Tuning a nanobody against a Rhodococcus isomerase

The target is a peptidyl-prolyl cis-trans isomerase from Rhodococcus.

Target sequence: MLSRKNLLRSVPLALAAVTALTLTGCGSDSASDESTPDASLSAGDLNVQFNGDEPPTLTLPADKPDLAETKITVVAKGDGATVGPNDQVTLEYQGTSWDTGEIFDQSYGRAPATFAPSQVIPGFAQALVGQQVGSKVLAEIPPKDAYGPAGSGSELAGQTLVFLVDIKSVN

Starting nanobody, numbered sequentially: QVQLVESGGGLVRTGGSLRLSCAASGSSLRILGAKWYRQAPGLQREWIATINRYGNANYASSVEGRFTGSRENEETVYLYLNNLEPEDTAVYYCEVSLILERDSYWGQGTQVTVSS

This is the structural model for those sequences.
């Protein structure tokens, strides 16, 4: 083990996994890597690692961007059916607040979630509609596409959210 | 489809206590937060409590110190009504938001009647 990373701000998953973790995107595995259970992205201080059936690891830059719009990045492109806005999509997700640095919810360790993209917050729907089953997606979602501006009634209002999504099936 | 069921209402004497529950079913998504409201006959619906995703709650001044909100688990929230007074007589409603969903769900209400 020669390339040990020191300061990971990943999900507090396993200390042992953290003692090492080189989150290094080899160029060939960065995107469009279909059907792989492990996929990764490194973009400056933002690092993402999907870990198959285990929770993904996310390291966020300390500086939160001022996003005008939802930003979707395909970490790995699947080859299955294309998700439509009213399809029933089954997926795994991990949601992290950029404002608090904490995971506020995830499906990992429970069961995959199933719903239509038209039922969920607009920024999450943008991560799904038009994607192929098997895709692994990073979504950075400003408040207007999530739970609305601060003071609009939701506990998550005013927060910029980051979702990691693994699209498993569509009906 | 999501089904939201309130329960625990009933008839109780002044000074008594009740536990209301609000349970969601039919979704793989968990409760993000819940709000409790009540509506007495002839009056407008009044917000009385909010319970966040961590189970912490805040209250309207009319019930603070007597009512306590809490979470049971991912699908159920409670409202404990203590030291009830006749003025607490109302239909109590629960409104829940599920994670990832923009819209919220309402139950049909549960009647609380406090006798003198």
């Amino acid at each position: 083990m020669l390339s040990r990373k020191n300061l990971l701000r990943s999900v507090p998953l396993a200390l042992a996994a953290v003692t090492a973790l080189t989150l290094t995107g080899c160029g060939s595995d960065s995107a469009s890597d279909e059907s792989t259970p492990d996929a990764s992205l490194s973009a400056g201080d933002l690092n993402v690692q999907f870990n198959g059936d285990e929770p993904p690891t996310l390291t966020l830059p300390a500086d939160k961007p001022d996003l005008a719009e939802t930003k979707i990045t395909v970490v790995a492109k699947g080859d299955g059916a294309t998700v439509g806005p009213n399809d029933q999509v089954t997926l795994e997700y991990q949601g992290t607040s950029w404002d608090t640095g904490e995971i506020f919810d995830q499906s990992y360790g429970r069961a995959p979630a199933t719903f239509a993209p038209s039922q969920v917050i607009p920024g999450f729907a943008q991560a799904l509609v038009g994607q192929q089953v098997g895709s692994k997606v990073l979504a950075e979602i400003p408040p207007k596409d999530a739970y609305g501006p601060a003071g609009s009634g939701s506990e998550l209002a005013g927060q910029t959210l980051v979702f990691l999504v693994d699209i498993k099936s569509v009906n | 489809q999501v089904q939201l069921v309130e329960s625990g209402g009933g008839l109780v004497r002044t000074g008594g206590s009740l536990r209301l529950s609000c349970a969601a079913s039919g979704s793989s998504l968990r409760i993000l937060g819940a709000k409790w409201y009540r509506q007495a006959p002839g009056l407008q619906r009044e917000w009385i409590a909010t319970i966040n995703r961590y189970g912490n709650a805040n209250y309207a001044s009319s019930v603070e110190g007597r009512f306590t909100g809490s979470r049971e688990n991912e699908e159920t929230v409670y409202l404990y009504l203590n030291n009830l007074e006749p003025e607490d007589t109302a239909v109590y409603y629960c409104e829940v938001s599920l994670i990832l969903e923009r819209d919220s769900y309402w139950g049909q209400g549960t009647q609380v009647t406090v006798s003198s």

Every structure and change in binding here comes from computation, not measurement.

What happens if we swap the binder's leucine 32 to proline? The leucine, in the CDR1 loop, rests against target Tyr147 and Leu156.

Prediction: The design ranks far lower, with no reliable placement on the target. Proline probably removes useful hydrophobic contact, strains the loop, or both.

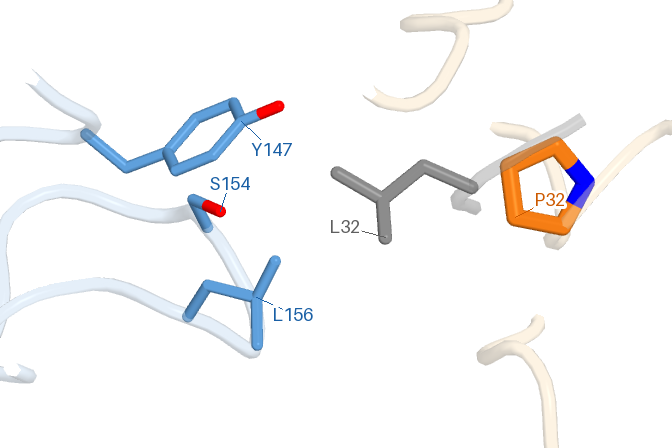
Leucine 32 (gray) to proline (orange), with target Tyr147, Ser154 and Leu156 in blue. Each close-up shows one of several predicted models, with close polar atoms joined by dashes; the text counts only contacts that most of the models share.

What about leucine 32 to valine together with leucine 100 to glycine? In CDR3, Leu100 nestles among target Tyr93, Phe115, Val120, Phe124 and Phe163, while its backbone hydrogen-bonds to Ile121 and Tyr147.

Prediction: This pair is predicted to diminish binding sharply, and no trustworthy complex emerges. Glycine would leave an aromatic pocket empty, though either swap could be responsible.

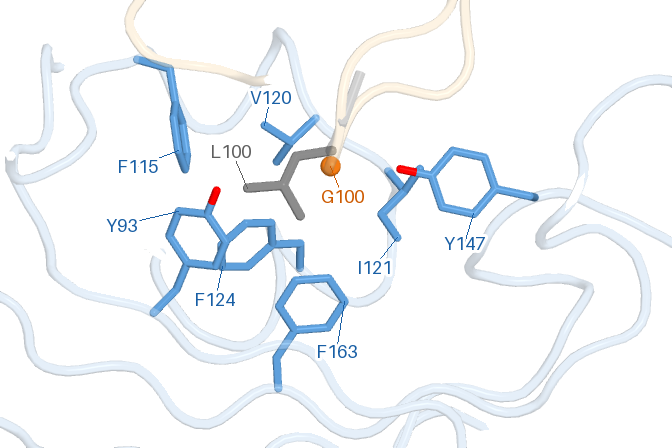
Leucine 100 to glycine, amid target residues including Tyr93, Phe115 and Phe124.

How does leucine 100 to threonine fare alone in that pocket?

Prediction: It ranks far lower, and its binding position is uncertain. Threonine is probably too short and polar for these oily surroundings.

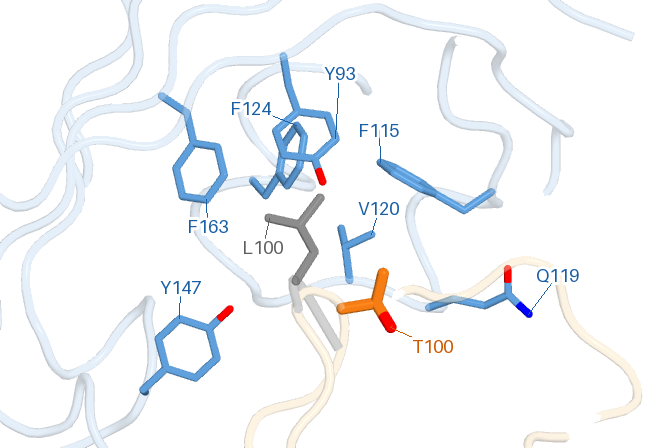
Leucine 100 to threonine, near target Tyr93, Phe115, Phe124 and Phe163.

What does arginine 53 to serine do in CDR2? The arginine touches target Phe104 and Glu155, forming a salt bridge and a backbone hydrogen bond with the latter.

Prediction: The ranking barely moves, so the start remains the running best. Serine keeps the backbone bond and adds another hydrogen bond to Glu155, which may offset the lost salt bridge.

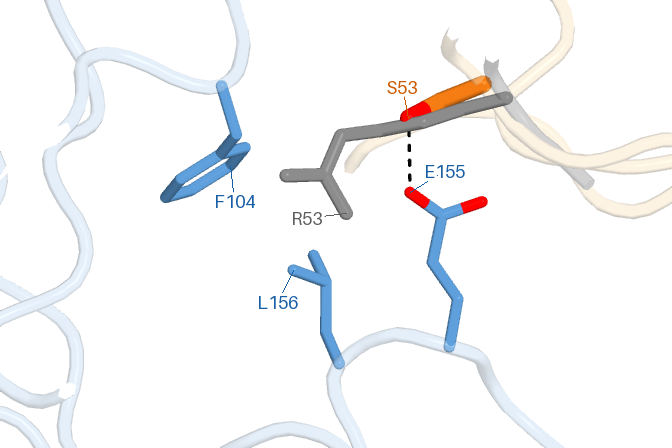
Arginine 53 to serine, beside target Phe104, Glu155 and Leu156.

What if CDR3 takes both isoleucine 99 to tyrosine and glutamate 101 to tyrosine? Ile99 lies against target Phe104 and Asp105, while Glu101 only grazes Gln119, Val120, Ile121 and Tyr147.

Prediction: The pair ranks higher and becomes the running best. Tyr99 keeps the same partners, and Tyr101 settles against target Phe115 and Gln119. Binder Arg53 gains a salt bridge to Glu102 and binder Arg102 a backbone bond to Gln119, while Leu29 leaves target Phe115 and Leu100 leaves Val120. The new aromatic packing may help, but neither swap can be credited alone.

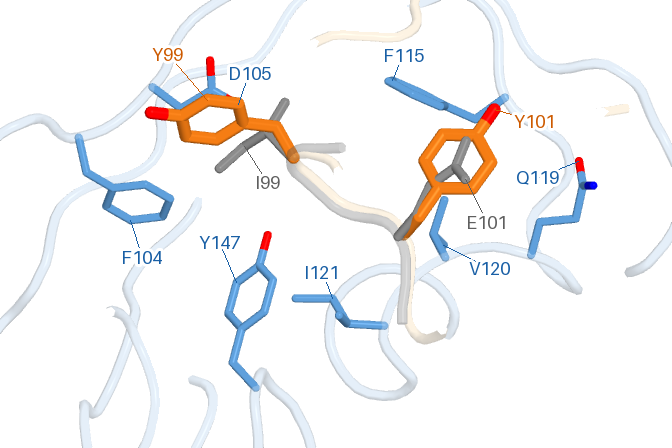
Isoleucine 99 and glutamate 101 to tyrosines, near target Phe104, Asp105, Phe115 and Gln119.

Does arginine 102 to lysine matter? This CDR3 residue touches target Val120 and hydrogen-bonds to the backbones of Ser118 and Gln119.

Prediction: Lysine is predicted to boost binding and is carried forward. It preserves those contacts and also reaches target Ile121, perhaps because its slimmer tip fits more closely.

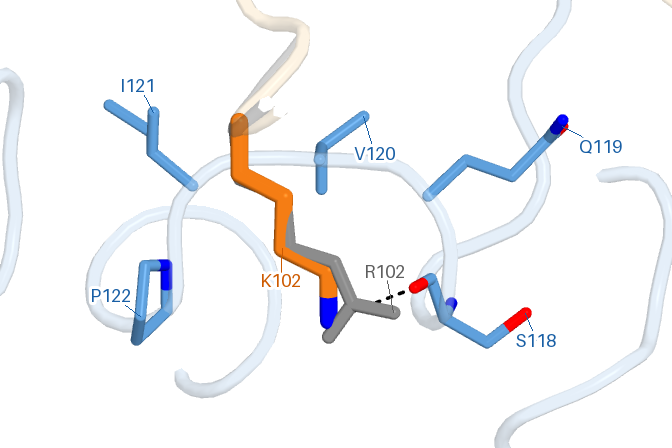
Arginine 102 to lysine, alongside target Ser118 through Pro122.

How about arginine 53 to tyrosine? The arginine now pairs with the charge of target Glu102, and holds Glu155 through packing and a backbone hydrogen bond.

Prediction: This step ranks far lower. Only the packing against Glu155 survives. Since serine was tolerated in an earlier design, lost charge may not be the whole story: the rigid ring may also disrupt the backbone bond that serine kept.

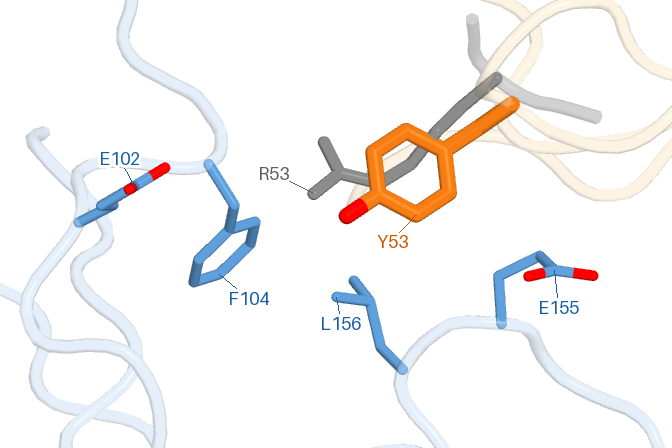
Arginine 53 to tyrosine, near target Glu102, Phe104 and Glu155.

What comes of arginine 30 to histidine in CDR1? Arg30 forms a salt bridge with target Asp105 but also leans on the similarly charged Arg110.

Prediction: The two designs rank about level, and arginine stays. Histidine touches both residues and hydrogen-bonds to Asp105. Binder Ser28 leaves target Thr114 and Phe115 for the Ala111 backbone, and binder Glu74 gains a salt bridge to Arg110. These gains and losses plausibly cancel.

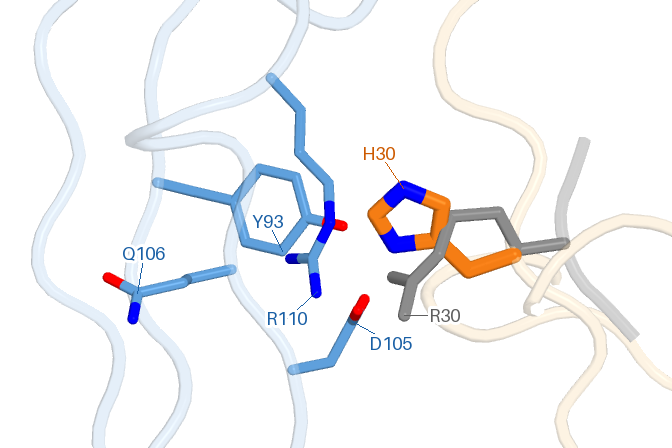
Arginine 30 to histidine, near target Tyr93, Asp105 and Arg110.

What if we combine asparagine 52 to valine with tyrosine 101 to phenylalanine? Asn52, in CDR2, just brushes target Glu155, while Tyr101 rests on Phe115 and Gln119.

Prediction: The combination ranks lower and is dropped. Val52 remains peripheral, and Phe101 adds contact with target Val120. Elsewhere, binder Arg53 loses its salt bridge, and Ser28 moves from target Thr114 and Phe115 to Arg110 and Pro112. Those shifts may explain the decline, but cannot be pinned on either swap.

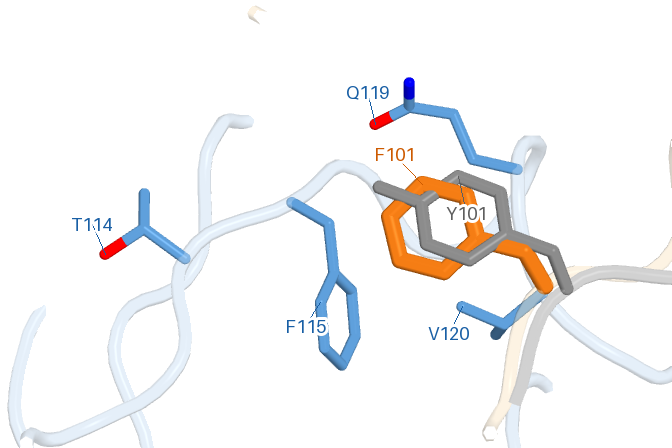
Tyrosine 101 to phenylalanine, near target Phe115, Gln119 and Val120.

Does leucine 29 to valine change anything? In the running best, this CDR1 residue has no lasting contact with the target.

Prediction: The swap is predicted to boost binding and joins the running best. Valine makes no steady contact either, but binder Ser27 gains a hydrogen bond to the target's Thr114 backbone, and Leu100 and Lys102 gain packing against target Ile121 and Gln119, respectively. The smaller residue may let the loop settle better.

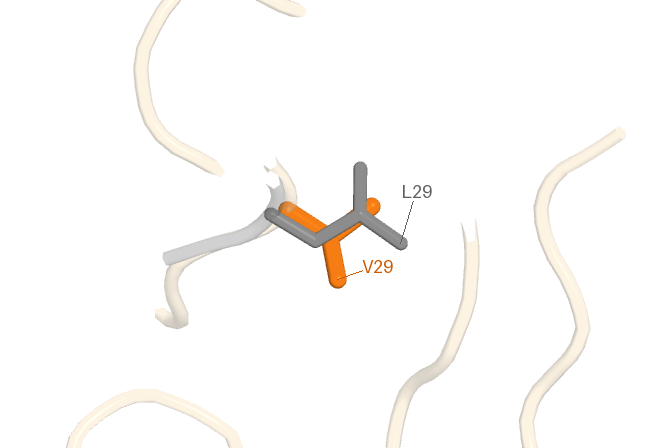
Leucine 29 to valine, with no target residue close enough to draw.

And asparagine 58 to lysine, at a CDR2 position with no persistent target contact?

Prediction: The ranking is essentially unchanged, so asparagine stays. Lysine finds no partner either, which probably explains why its charge matters little.

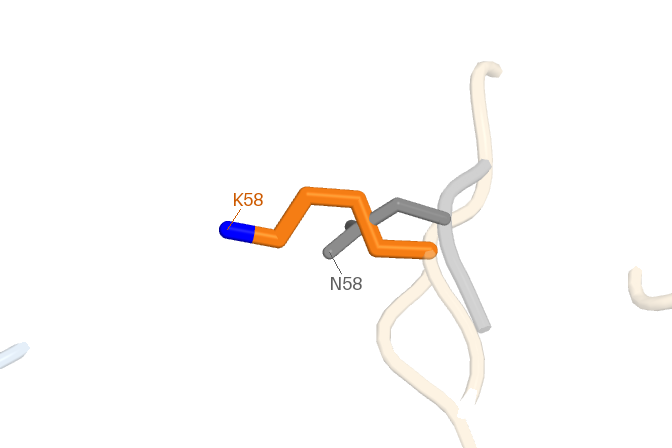
Asparagine 58 to lysine, with no target residue nearby.

What does serine 28 to isoleucine do? This CDR1 serine sits against target Ala113 and Phe115 and hydrogen-bonds to the Thr114 backbone.

Prediction: The design ranks far lower. Isoleucine retains only Ala113, while binder Leu100 loses its packing against target Ile121, and Tyr101 against Phe115. A branched side chain without a hydroxyl may unseat the neighboring loop too.

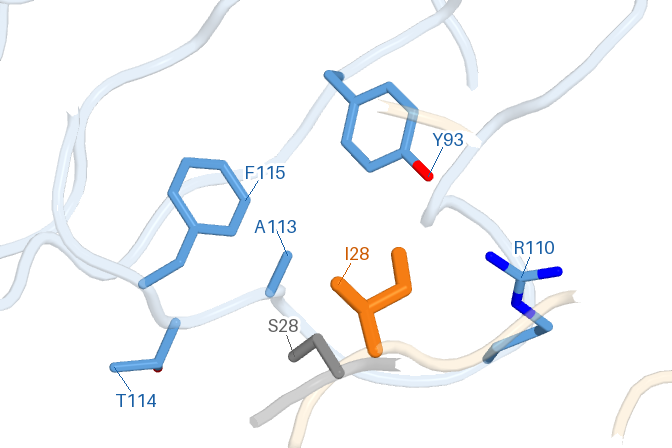
Serine 28 to isoleucine, near target Ala113, Thr114 and Phe115.

How does serine 28 to lysine fare against that same stretch, target Ala113 to Phe115?

Prediction: Lysine is predicted to diminish binding greatly. It touches target Ala111 instead, both CDR1 hydrogen bonds to Thr114 vanish, and the same CDR3 packing is lost. It is probably too long for the space.

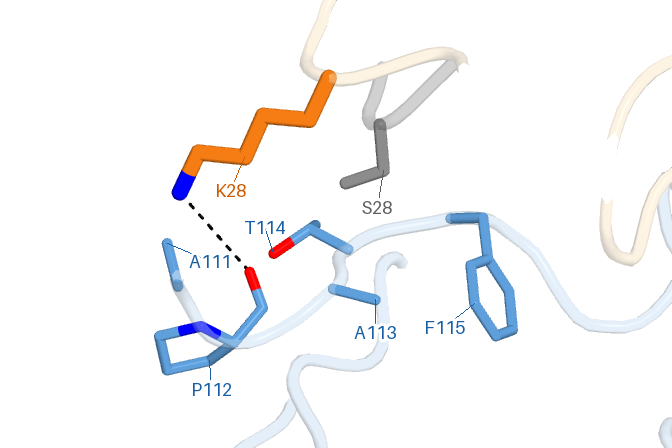
Serine 28 to lysine, alongside target Ala111 through Phe115.

What about asparagine 52 to aspartate? The asparagine now rests against target Glu155.

Prediction: The ranking holds about steady, and the swap is not kept. Aspartate puts a negative charge near Glu155, and the contacts do not explain why that is tolerated.

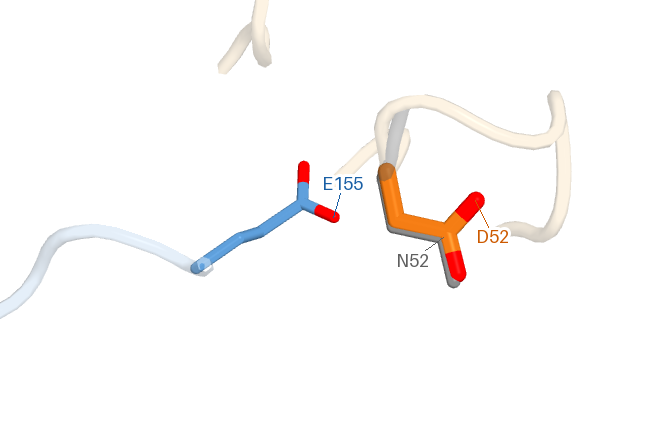
Asparagine 52 to aspartate, beside target Glu155.

Does leucine 98 to isoleucine make a difference? This CDR3 residue only skims target Tyr147.

Prediction: It ranks much the same, so leucine stays. Isoleucine's contact is just as faint, suggesting that either shape serves at this edge.

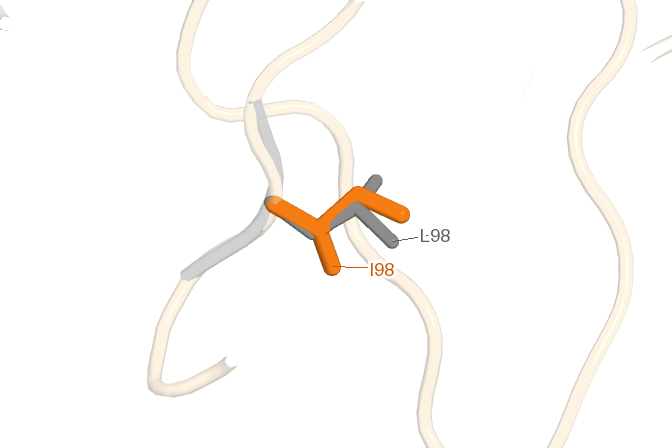
Leucine 98 to isoleucine, with no target residue close enough to draw.

What happens with serine 28 to methionine, where serine meets target Ala113, Thr114 and Phe115?

Prediction: This step ranks far lower. Methionine touches target Ser107, Arg110 and Ala113 but gives up Thr114 and Phe115. Binder Arg30 loses a hydrogen bond to target Tyr93, and Leu100 and Tyr101 again lose packing. Even a flexible side chain seems too bulky here.

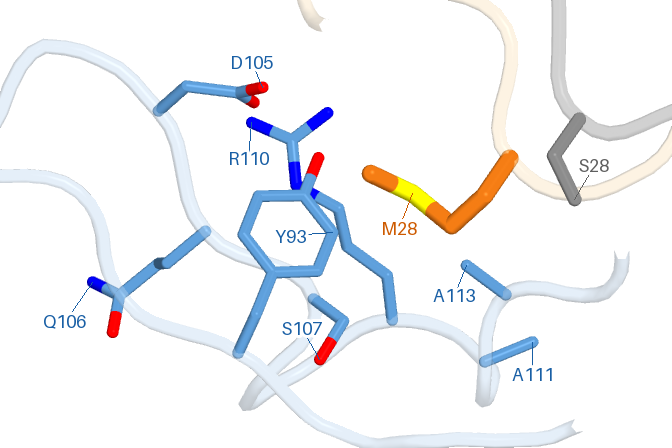
Serine 28 to methionine, near target Ser107, Arg110 and Ala113.

The best design overall ranks far higher than the start and has a confidently predicted interface. It carries leucine 29 to valine, isoleucine 99 to tyrosine, glutamate 101 to tyrosine and arginine 102 to lysine.

Final sequence: QVQLVESGGGLVRTGGSLRLSCAASGSSVRILGAKWYRQAPGLQREWIATINRYGNANYASSVEGRFTGSRENEETVYLYLNNLEPEDTAVYYCEVSLYLYKDSYWGQGTQVTVSS

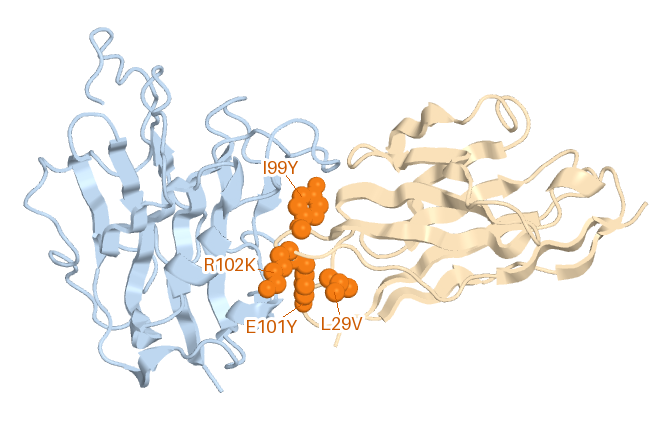
The final complex, with the target pale blue, the binder pale orange and the changed side chains as orange spheres.

For this target, the predictions favor a CDR3 anchored by leucine at 100, its side chain in the aromatic pocket and its backbone bonded to target Ile121 and Tyr147. Around it, they favor tyrosines at 99 and 101, tested as a pair, and lysine at 102 along target Ser118 to Ile121. In CDR1, they favor a small serine at 28 against the target strand, valine behind it at 29, and leucine at 32 on target Tyr147 and Leu156. At binder position 53, arginine or, in the starting design, serine keeps the backbone bond to target Glu155.

The predictions argue against bulk at binder position 28, proline at 32, tyrosine at 53 and a small or polar residue at 100. They are largely indifferent to the single swaps tried at 30, 52, 58 and 98.